# Antibody Fv mutations against an EfeO-type cupredoxin-like protein

The target is an EfeO-type cupredoxin-like domain-containing protein from Alphaproteobacteria.

Target sequence: MSVVALAVVLAAAGSARADLSSTIRIVLQKGRHYDPTNLFLRRGDTITLVNGDDSAVHHAFIEADRFAFDAGDQEPGKQATLTLKEPGDFIIQCGIHPKMKLTLHVQ

Starting Fv, with heavy (HC) and light (LC) chains each numbered sequentially: VH: QVQLQESGAGLVKPSETLSLTCGVAGGSISGQTWSWIRQPPGKGLEWIGEIRSKRNPTYNPSLKSRVTISVDTSKSQFSLKLSSVTAADTAVYYCARLDEIDEDGVGFGYWGQGTLVTVSS VL: DIQMTQSPSILSASVGDRVTITCRASQSILNDLAWYQQKPGKAPTLVIYDATYLQSGVPSRFSGTESGTEFTLTISSLQPDDFATYYCQQLNNHPRTFGQGTKLEIK

Predicted complex (target, then binder):
């Protein structure tokens, strides 16, 4: 059960060097959109979700059979991180904007 | 094709808990957003809150301390409980589904017929 | 909370008239605005979504516009079936707030 320890290390190194084996990818949440809308990742990669709106709240989540992710309410400027440990395709949705979707392709 | 029907007691005493159930027919309850909306007699509409299955609900801050919304997937139902009611909670209560329309559009496209709940001594 | 200010509160008109109802948001909501029609003793029905798009089954005499934070619902030639109360609702953020309503009644 070293998943939490790995996730903490990657989160603490959010602006870490590009030569780390895991890649940190920034996803912007603004309006009714994720930017980008598709990401190609490897197991162990971390994404950072950033609420880029001035006043709107977002609520990123994943509902999948193998795991769940729920960022909670994301006030303007709030960041949330997710480290991908399972291979497959996963959809990040928004609890406020139901058609707001980002597809993660994890190898 | 989706049909919604509210049920529950139409009369509730002050300080008690209002309890309603919405039955969902003609569609899956999973993966959809289900909401409660109320309307006091002769007045406007107020969004109470909503729930998507397998997630915590989201509530109107004005009611958050008193409201619970839940889903029973085995019965194809979702419910509303509002505690510590007063006469101000007298309203027609609607259940509704938040629909995705086209690529980006959202709106409440399906509503129950509504049920009047009166809070009276 | 995002406040939706609807005007007028009551609108008297005759069959055949062109009528316009206005809704203003207290902050930007993009095009995340819906219009509903409600007849006495009935649930609301969706008329317009995304500020300007007609819901399926709604007559083409209904239309919506958007300019900044100001939104309108227009009925180009009022029919007897159109006398009802109309509500706008923003869906950009929680709580999903409604305007106070416009009662459209026969002159």
């Amino acid at each position: 059960m070293s998943v939490v320890a790995l996730a903490v290390v990657l989160a603490a190194a959010g602006s870490a060097r590009a030569d780390l084996s895991s890649t940190i990818r920034i996803v912007l949440q603004k309006g009714r959109h994720y930017d980008p809308t598709n990401l190609f990742l490897r197991r162990g990669d971390t994404i950072t979700l950033v609420n880029g709106d001035d006043s709107a709240v977002h609520h990123a989540f994943i509902e999948a059979d193998r795991f769940a992710f729920d960022a909670g309410d994301q006030e303007p400027g709030k960041q949330a991180t997710l480290t991908l440990k399972e291979p497959g395709d996963f959809i990040i949705q928004c609890g406020i904007h139901p058609k707001m979707k980002l597809t993660l392709h994890v190898q | 094709q989706v049909q919604l029907q509210e049920s529950g007691a139409g009369l509730v005493k002050p300080s008690e808990t209002l309890s309603l159930t919405c039955g969902v027919a003609g569609g899956s309850i999973s993966g959809q957003t289900w909401s409660w909306i109320r309307q006091p007699p002769g007045k406007g509409l107020e969004w109470i809150g909503e729930i998507r299955s397998k997630r915590n609900p989201t509530y109107n801050p004005s009611l958050k301390s008193r409201v619970t919304i839940s889903v029973d997937t085995s019965k194809s139902q979702f419910s509303l409980k509002l505690s510590s009611v007063t006469a101000a909670d007298t309203a027609v209560y609607y259940c509704a589904r938040l629909d995705e329309i086209d690529e980006d559009g959202v709106g409440f496209g399906y509503w129950g017929q509504g049920t009047l709940v009166t809070v009276s001594s | 909370d995002i406040q939706m200010t609807q005007s007028p509160s009551i609108l008297s008109a005759s069959v055949g008239d062109r009528v316009t109802i206005t809704c203003r948001a207290s902050q930007s909501i993009l095009n995340d605005l819906a219009w509903y029609q409600q007849k006495p003793g009935k649930a609301p029905t969706l008329v317009i979504y995304d500020a300007t798009y007609l819901q399926s089954g709604v007559p083409s005499r209904f239309s919506g516009t958007e300019s900044g934070t100001e939104f309108t619902l227009t009925i180009s030639s009022l029919q007897p079936d159109d006398f009802a109360t109309y509500y706008c609702q923003q869906l950009n953020n929680h709580p999903r707030t409604f305007g106070q309503g416009t009662k459209l009644e026969i002159k």

All structures and binding effects here are computed predictions, and experiments might show something different.

## LC CDR2 and HC CDR3

The first candidate puts isoleucine in place of LC Asp50, which is predicted to be damaging. The aspartate only grazes target Arg32, and the mutant cannot be placed reliably. Losing a negative charge near that arginine may be the cost. The starting design remains the incumbent.

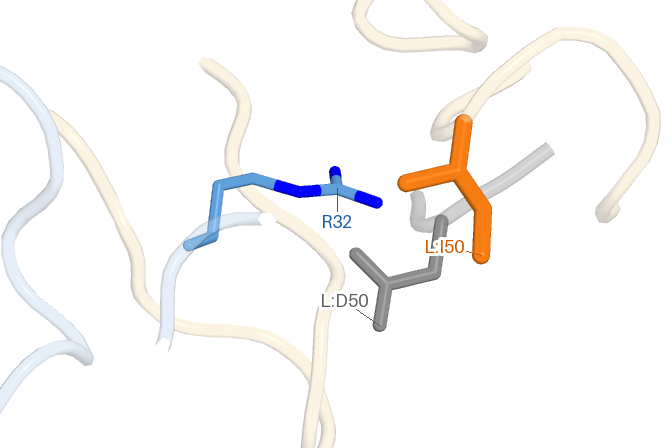
Isoleucine (orange) in place of LC Asp50 (gray), with target Arg32 (blue). Each close-up shows one of several predicted models, with close polar atoms joined by dashes; the text goes by what most predictions agree on, which may be fewer bonds.

Glycine in place of HC Val106 is also predicted to be damaging. Valine rests against target Pro98, while the glycine variant yields no dependable complex. Removing the side chain plausibly sacrifices nonpolar contact and loosens the loop.

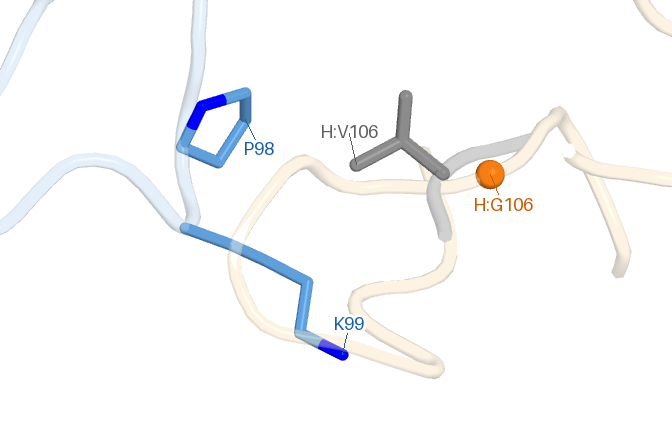
Glycine in place of HC Val106, overlaid on the earlier pose, with target Pro98 and Lys99.

With isoleucine in place of HC Glu100, the mutation is predicted to be tolerated, with essentially no change, so the incumbent stays. Glutamate lies against target Pro98 and Lys99, and isoleucine keeps only the proline. Elsewhere, gains such as a salt bridge from LC Asp50 to target Lys99 may offset losses such as HC Glu103's backbone hydrogen bond to that lysine.

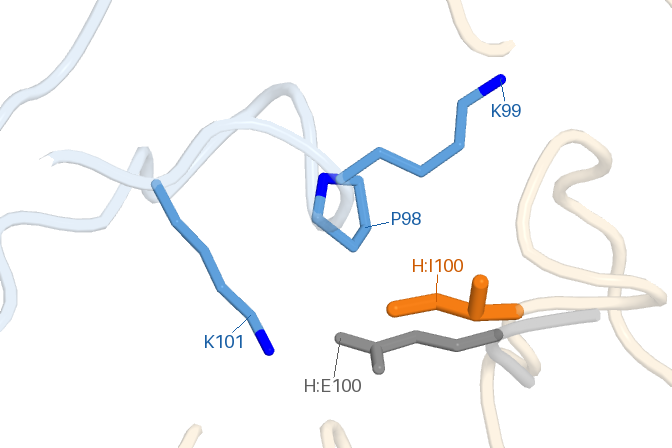
Isoleucine in place of HC Glu100, with target Pro98, Lys99 and Lys101.

Leucine in place of HC Ile101 is predicted to be advantageous, and this candidate becomes the incumbent. Isoleucine makes a backbone hydrogen bond to target Lys99, whereas leucine has no lasting target contact. HC Asp104 gains a backbone bond to that lysine as HC Glu103 loses its own, and HC Arg52 and Arg55 settle against target Glu63 and Asp70, respectively. The benefit may be indirect, through loop rearrangement.

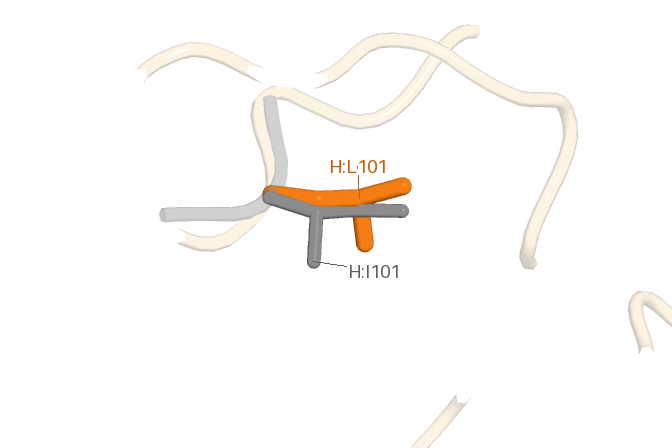
Leucine in place of HC Ile101, with the old binder overlaid on the new pose.

## LC CDR3 and the surrounding loops

Next comes arginine in place of LC His94, predicted to be damaging. Histidine hydrogen-bonds to target Asp73 and leans on target Ile96. Arginine keeps the packing, forms a salt bridge with that aspartate and bonds to target His59, but HC Asp104 loses its hold on target Lys99 and Lys101. Accommodating the longer side chain may disturb the wider interface.

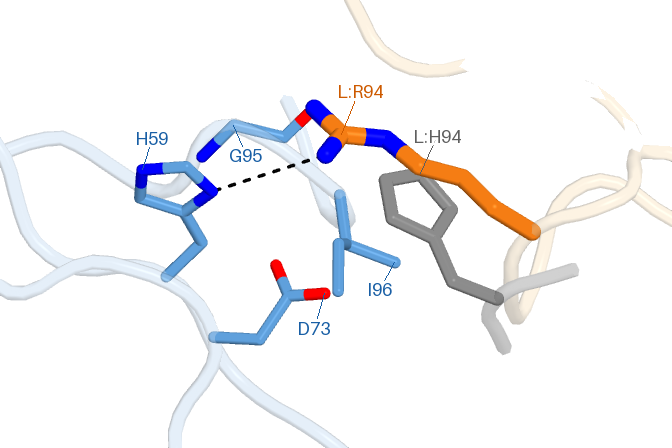
Arginine in place of LC His94, with target His59, Asp73, Gly95 and Ile96.

The next candidate combines glycine in place of HC Arg55, tyrosine in place of HC Gly105, isoleucine in place of LC Leu30 and arginine in place of LC His94. The set is predicted to be severely damaging, and no trustworthy pose emerges. HC Arg55 normally lies across target Phe61, Glu63 and Asp70 and bonds to the backbone of target Ile62. Losing that side chain is a plausible cause, though its effect is not isolated.

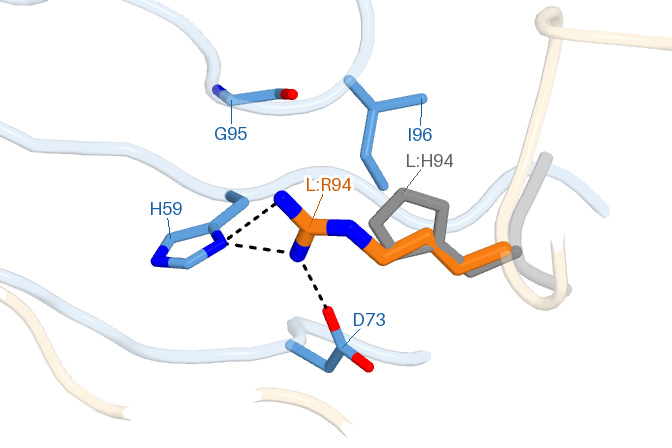
Arginine in place of LC His94 in this combination, with target His59, Asp73, Gly95 and Ile96.

Arginine in place of HC Lys54, threonine in place of HC Asp104, and phenylalanine in place of both LC Leu91 and LC His94 are together predicted to be strongly damaging. Again the binding geometry is uncertain. Threonine cannot reproduce HC Asp104's salt bridge to target Lys101, and the new rings might crowd target Ile96, but these possibilities cannot be separated.

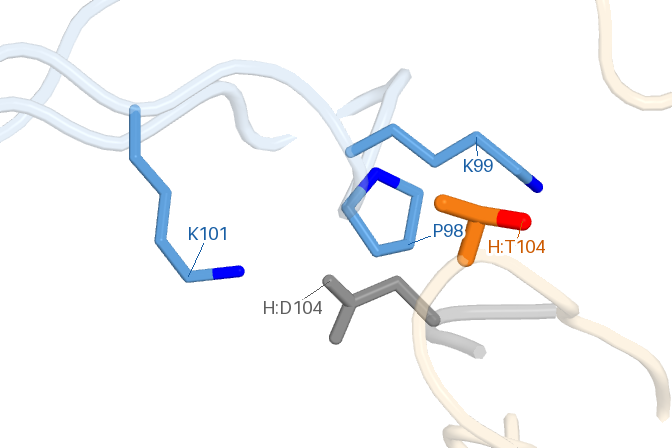
Threonine in place of HC Asp104, overlaid on the earlier pose, with target Pro98, Lys99 and Lys101.

Another candidate carries asparagine in place of HC Thr58, glycine in place of HC Glu100, leucine in place of HC Val106 and phenylalanine in place of LC Leu91. It is predicted to be highly damaging. Asparagine gives up threonine's packing against target Asp73, and HC Arg52 loses its salt bridge to target Glu63. Leucine still meets target Pro98, phenylalanine only skims the target, and glycine makes no stable contact. Weakened HC CDR2 contacts may explain the decline.

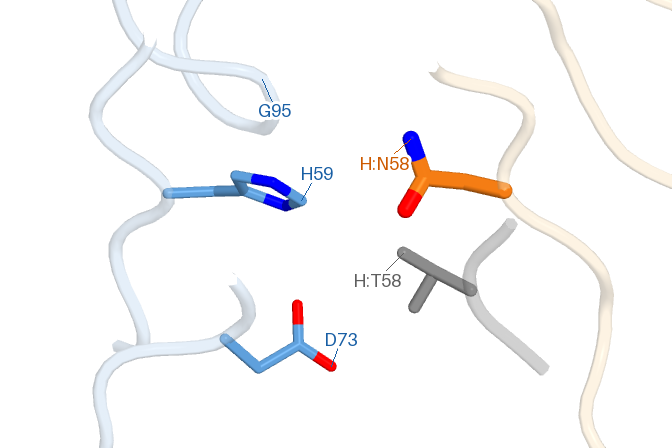
Asparagine in place of HC Thr58, with target His59, Asp73 and Gly95.

Arginine in place of HC Lys54 now accompanies isoleucine in place of HC Asn56, aspartate in place of LC Leu30 and glutamine in place of LC Asn92. This combination is predicted to be damaging. Glutamine reaches target Ser55 and Ala56, but the pose shifts. LC position 30 leaves target Arg32, HC position 56 loses its backbone bond to target Asp70, and HC Arg52 parts from target Glu63. These losses appear to outweigh the gains.

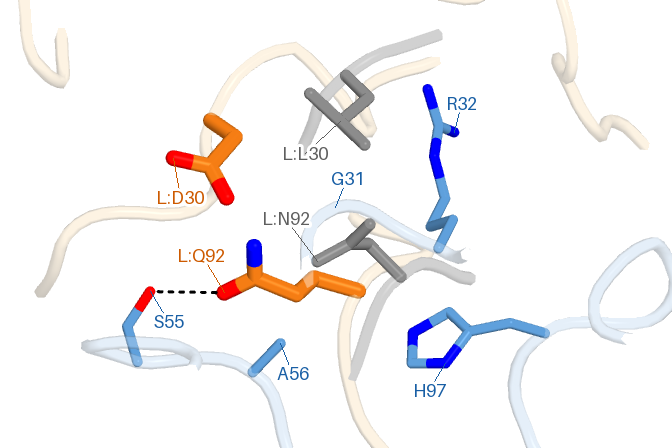
Glutamine in place of LC Asn92 and aspartate in place of LC Leu30, with target Gly31, Arg32, Ser55, Ala56 and His97.

On its own, aspartate in place of LC Asn92 is predicted to be damaging. It preserves the backbone bond to target His97 and adds a salt bridge to target Arg32. However, hydrogen bonds from LC Gln27 to target Ser55 and from HC Asp104 to target Lys99 disappear, suggesting that the new charge pair compromises the fit elsewhere.

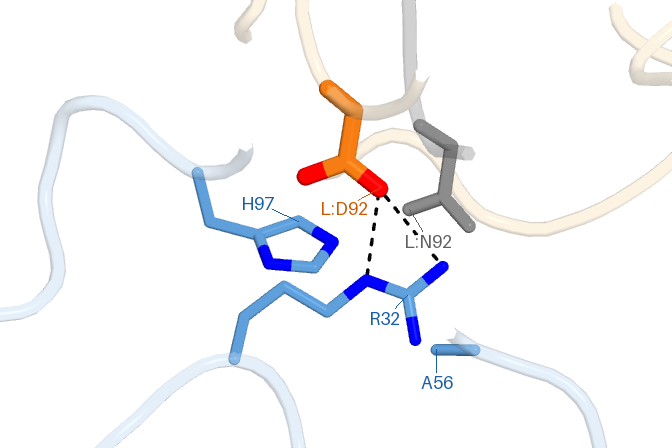
Aspartate in place of LC Asn92, with target Arg32, Ala56 and His97.

## LC CDR1, HC CDR2 and their neighbours

Leucine in place of LC Gln27 is predicted to be damaging. Without glutamine's amide, the side chain cannot hydrogen-bond to target Ser55, and the salt bridge between HC Arg52 and target Glu63 also goes. The serine seems to favor a polar partner.

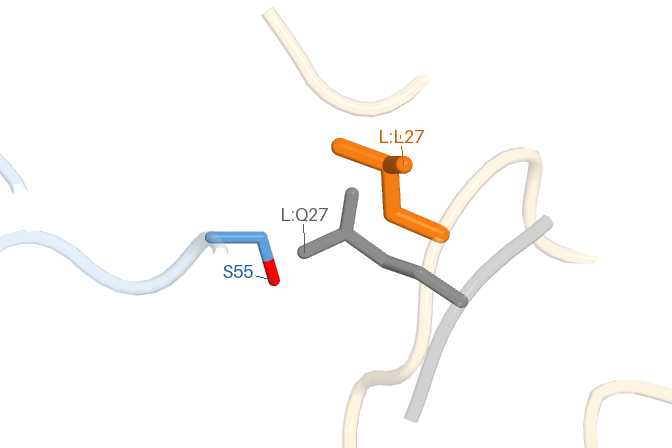
Leucine in place of LC Gln27, with target Ser55.

Putting threonine in place of HC Ser53 is predicted to be damaging as well. Both residues merely brush target Glu63, so the contacts do not explain the result.

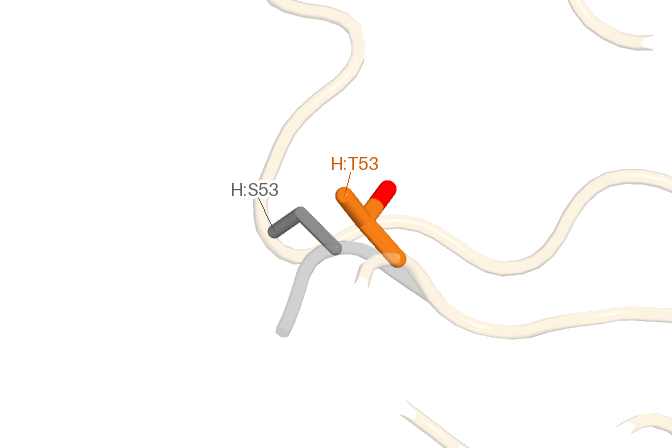
Threonine in place of HC Ser53.

Isoleucine in place of HC Asn56, this time alone, is predicted to be advantageous and joins HC Leu101 in the incumbent. The backbone bond to target Asp70 survives, and the side chain now packs against target Asp70 and Gly72. A branched nonpolar group probably covers the surface beside that glycine better. The earlier combination containing this mutation evidently masks its benefit.

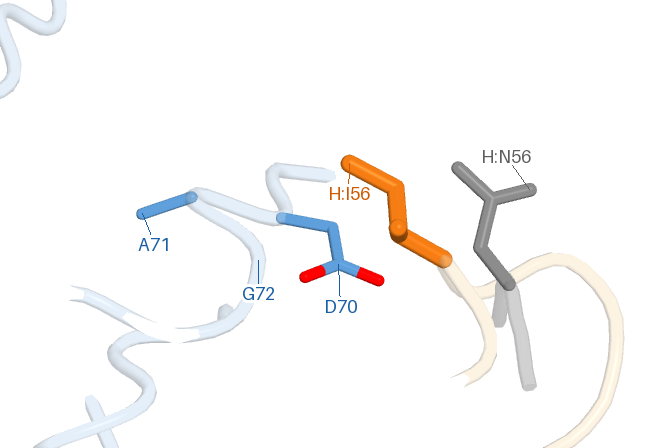
Isoleucine in place of HC Asn56, with target Asp70, Ala71 and Gly72.

Glutamate in place of LC Leu30 is predicted to be severely damaging. Like leucine, it lies against target Arg32, and it adds a salt bridge there. Meanwhile HC Asp104 loses its packing against target Pro98 and its backbone bond to target Lys99. That may contribute, although the contacts hardly account for so large a drop.

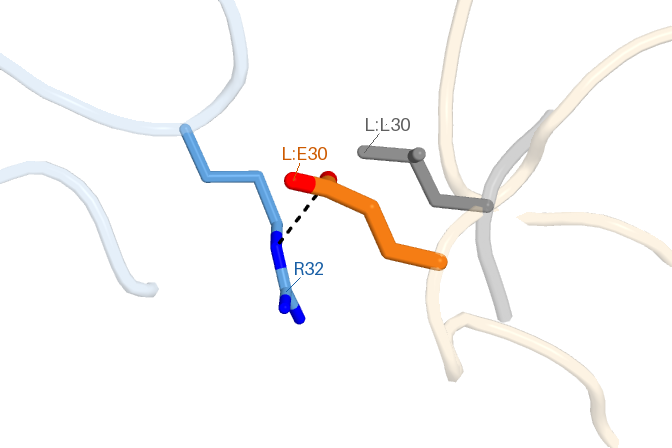
Glutamate in place of LC Leu30, with target Arg32.

A further candidate has isoleucine in place of HC Val106, aspartate in place of LC Asn31, histidine in place of LC Gln55 and valine in place of LC His94. It is predicted to be advantageous, and all four mutations are kept. LC Asp31 exchanges a hydrogen bond to target Arg32 for salt bridges to target Arg32 and Lys99. LC Val94 gives up the bond to target Asp73 but nestles against target Val57 and Ile96. HC Ile106 still covers target Pro98, and LC position 55 remains without stable contact. Better charge pairing and nonpolar fit may outweigh HC Asp104's lost bridge to target Lys101, but no single mutation can be credited.

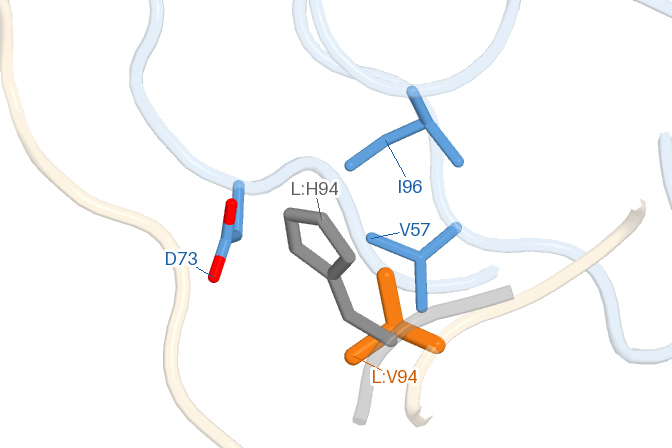
Valine in place of LC His94, with target Val57, Asp73 and Ile96.

## The whole interface

This incumbent is the best design overall, carrying HC Ile56, Leu101 and Ile106 with LC Asp31, His55 and Val94. It is predicted to be far better than the start, with moderate confidence in the modelled interface.

Final sequence: VH: QVQLQESGAGLVKPSETLSLTCGVAGGSISGQTWSWIRQPPGKGLEWIGEIRSKRIPTYNPSLKSRVTISVDTSKSQFSLKLSSVTAADTAVYYCARLDELDEDGIGFGYWGQGTLVTVSS VL: DIQMTQSPSILSASVGDRVTITCRASQSILDDLAWYQQKPGKAPTLVIYDATYLHSGVPSRFSGTESGTEFTLTISSLQPDDFATYYCQQLNNVPRTFGQGTKLEIK

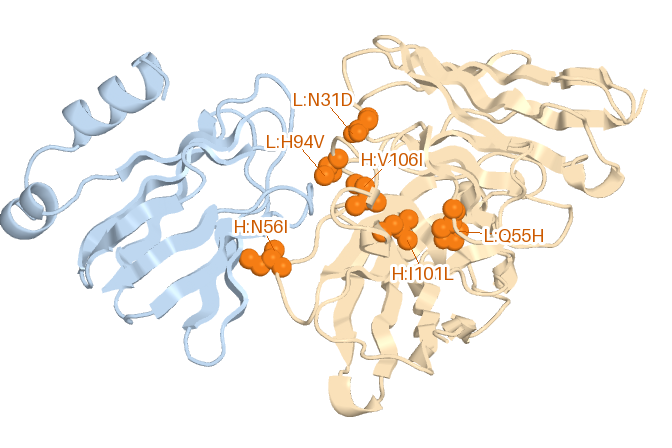
The final complex, with the target pale blue, the binder pale orange and side chains that differ from the start as orange spheres.

The predictions favor arginines at HC 52 and 55, pairing with target Glu63 and lying over target Phe61, and aspartates at LC 31, 32 and 50, facing the basic patch of target Arg32 and Lys99. Branched nonpolar side chains suit HC 56 beside target Gly72, HC 106 on target Pro98 and, less certainly, LC 94 against target Val57 and Ile96. Leucine is favored at LC 30 against target Arg32 and, apparently indirectly, at HC 101. Neutral polar residues supply hydrogen bonds at HC Ser53 and Thr58 and at LC Gln27, Asn92 and Asn93.

The predictions disfavor glycine at HC 106, threonine at HC 53, arginine at LC 94, the nonpolar replacements tried at LC 27 and 50, and acids at LC 30 or 92. An added salt bridge is not enough to improve predicted binding, so each mutation is best judged by what happens across the whole interface.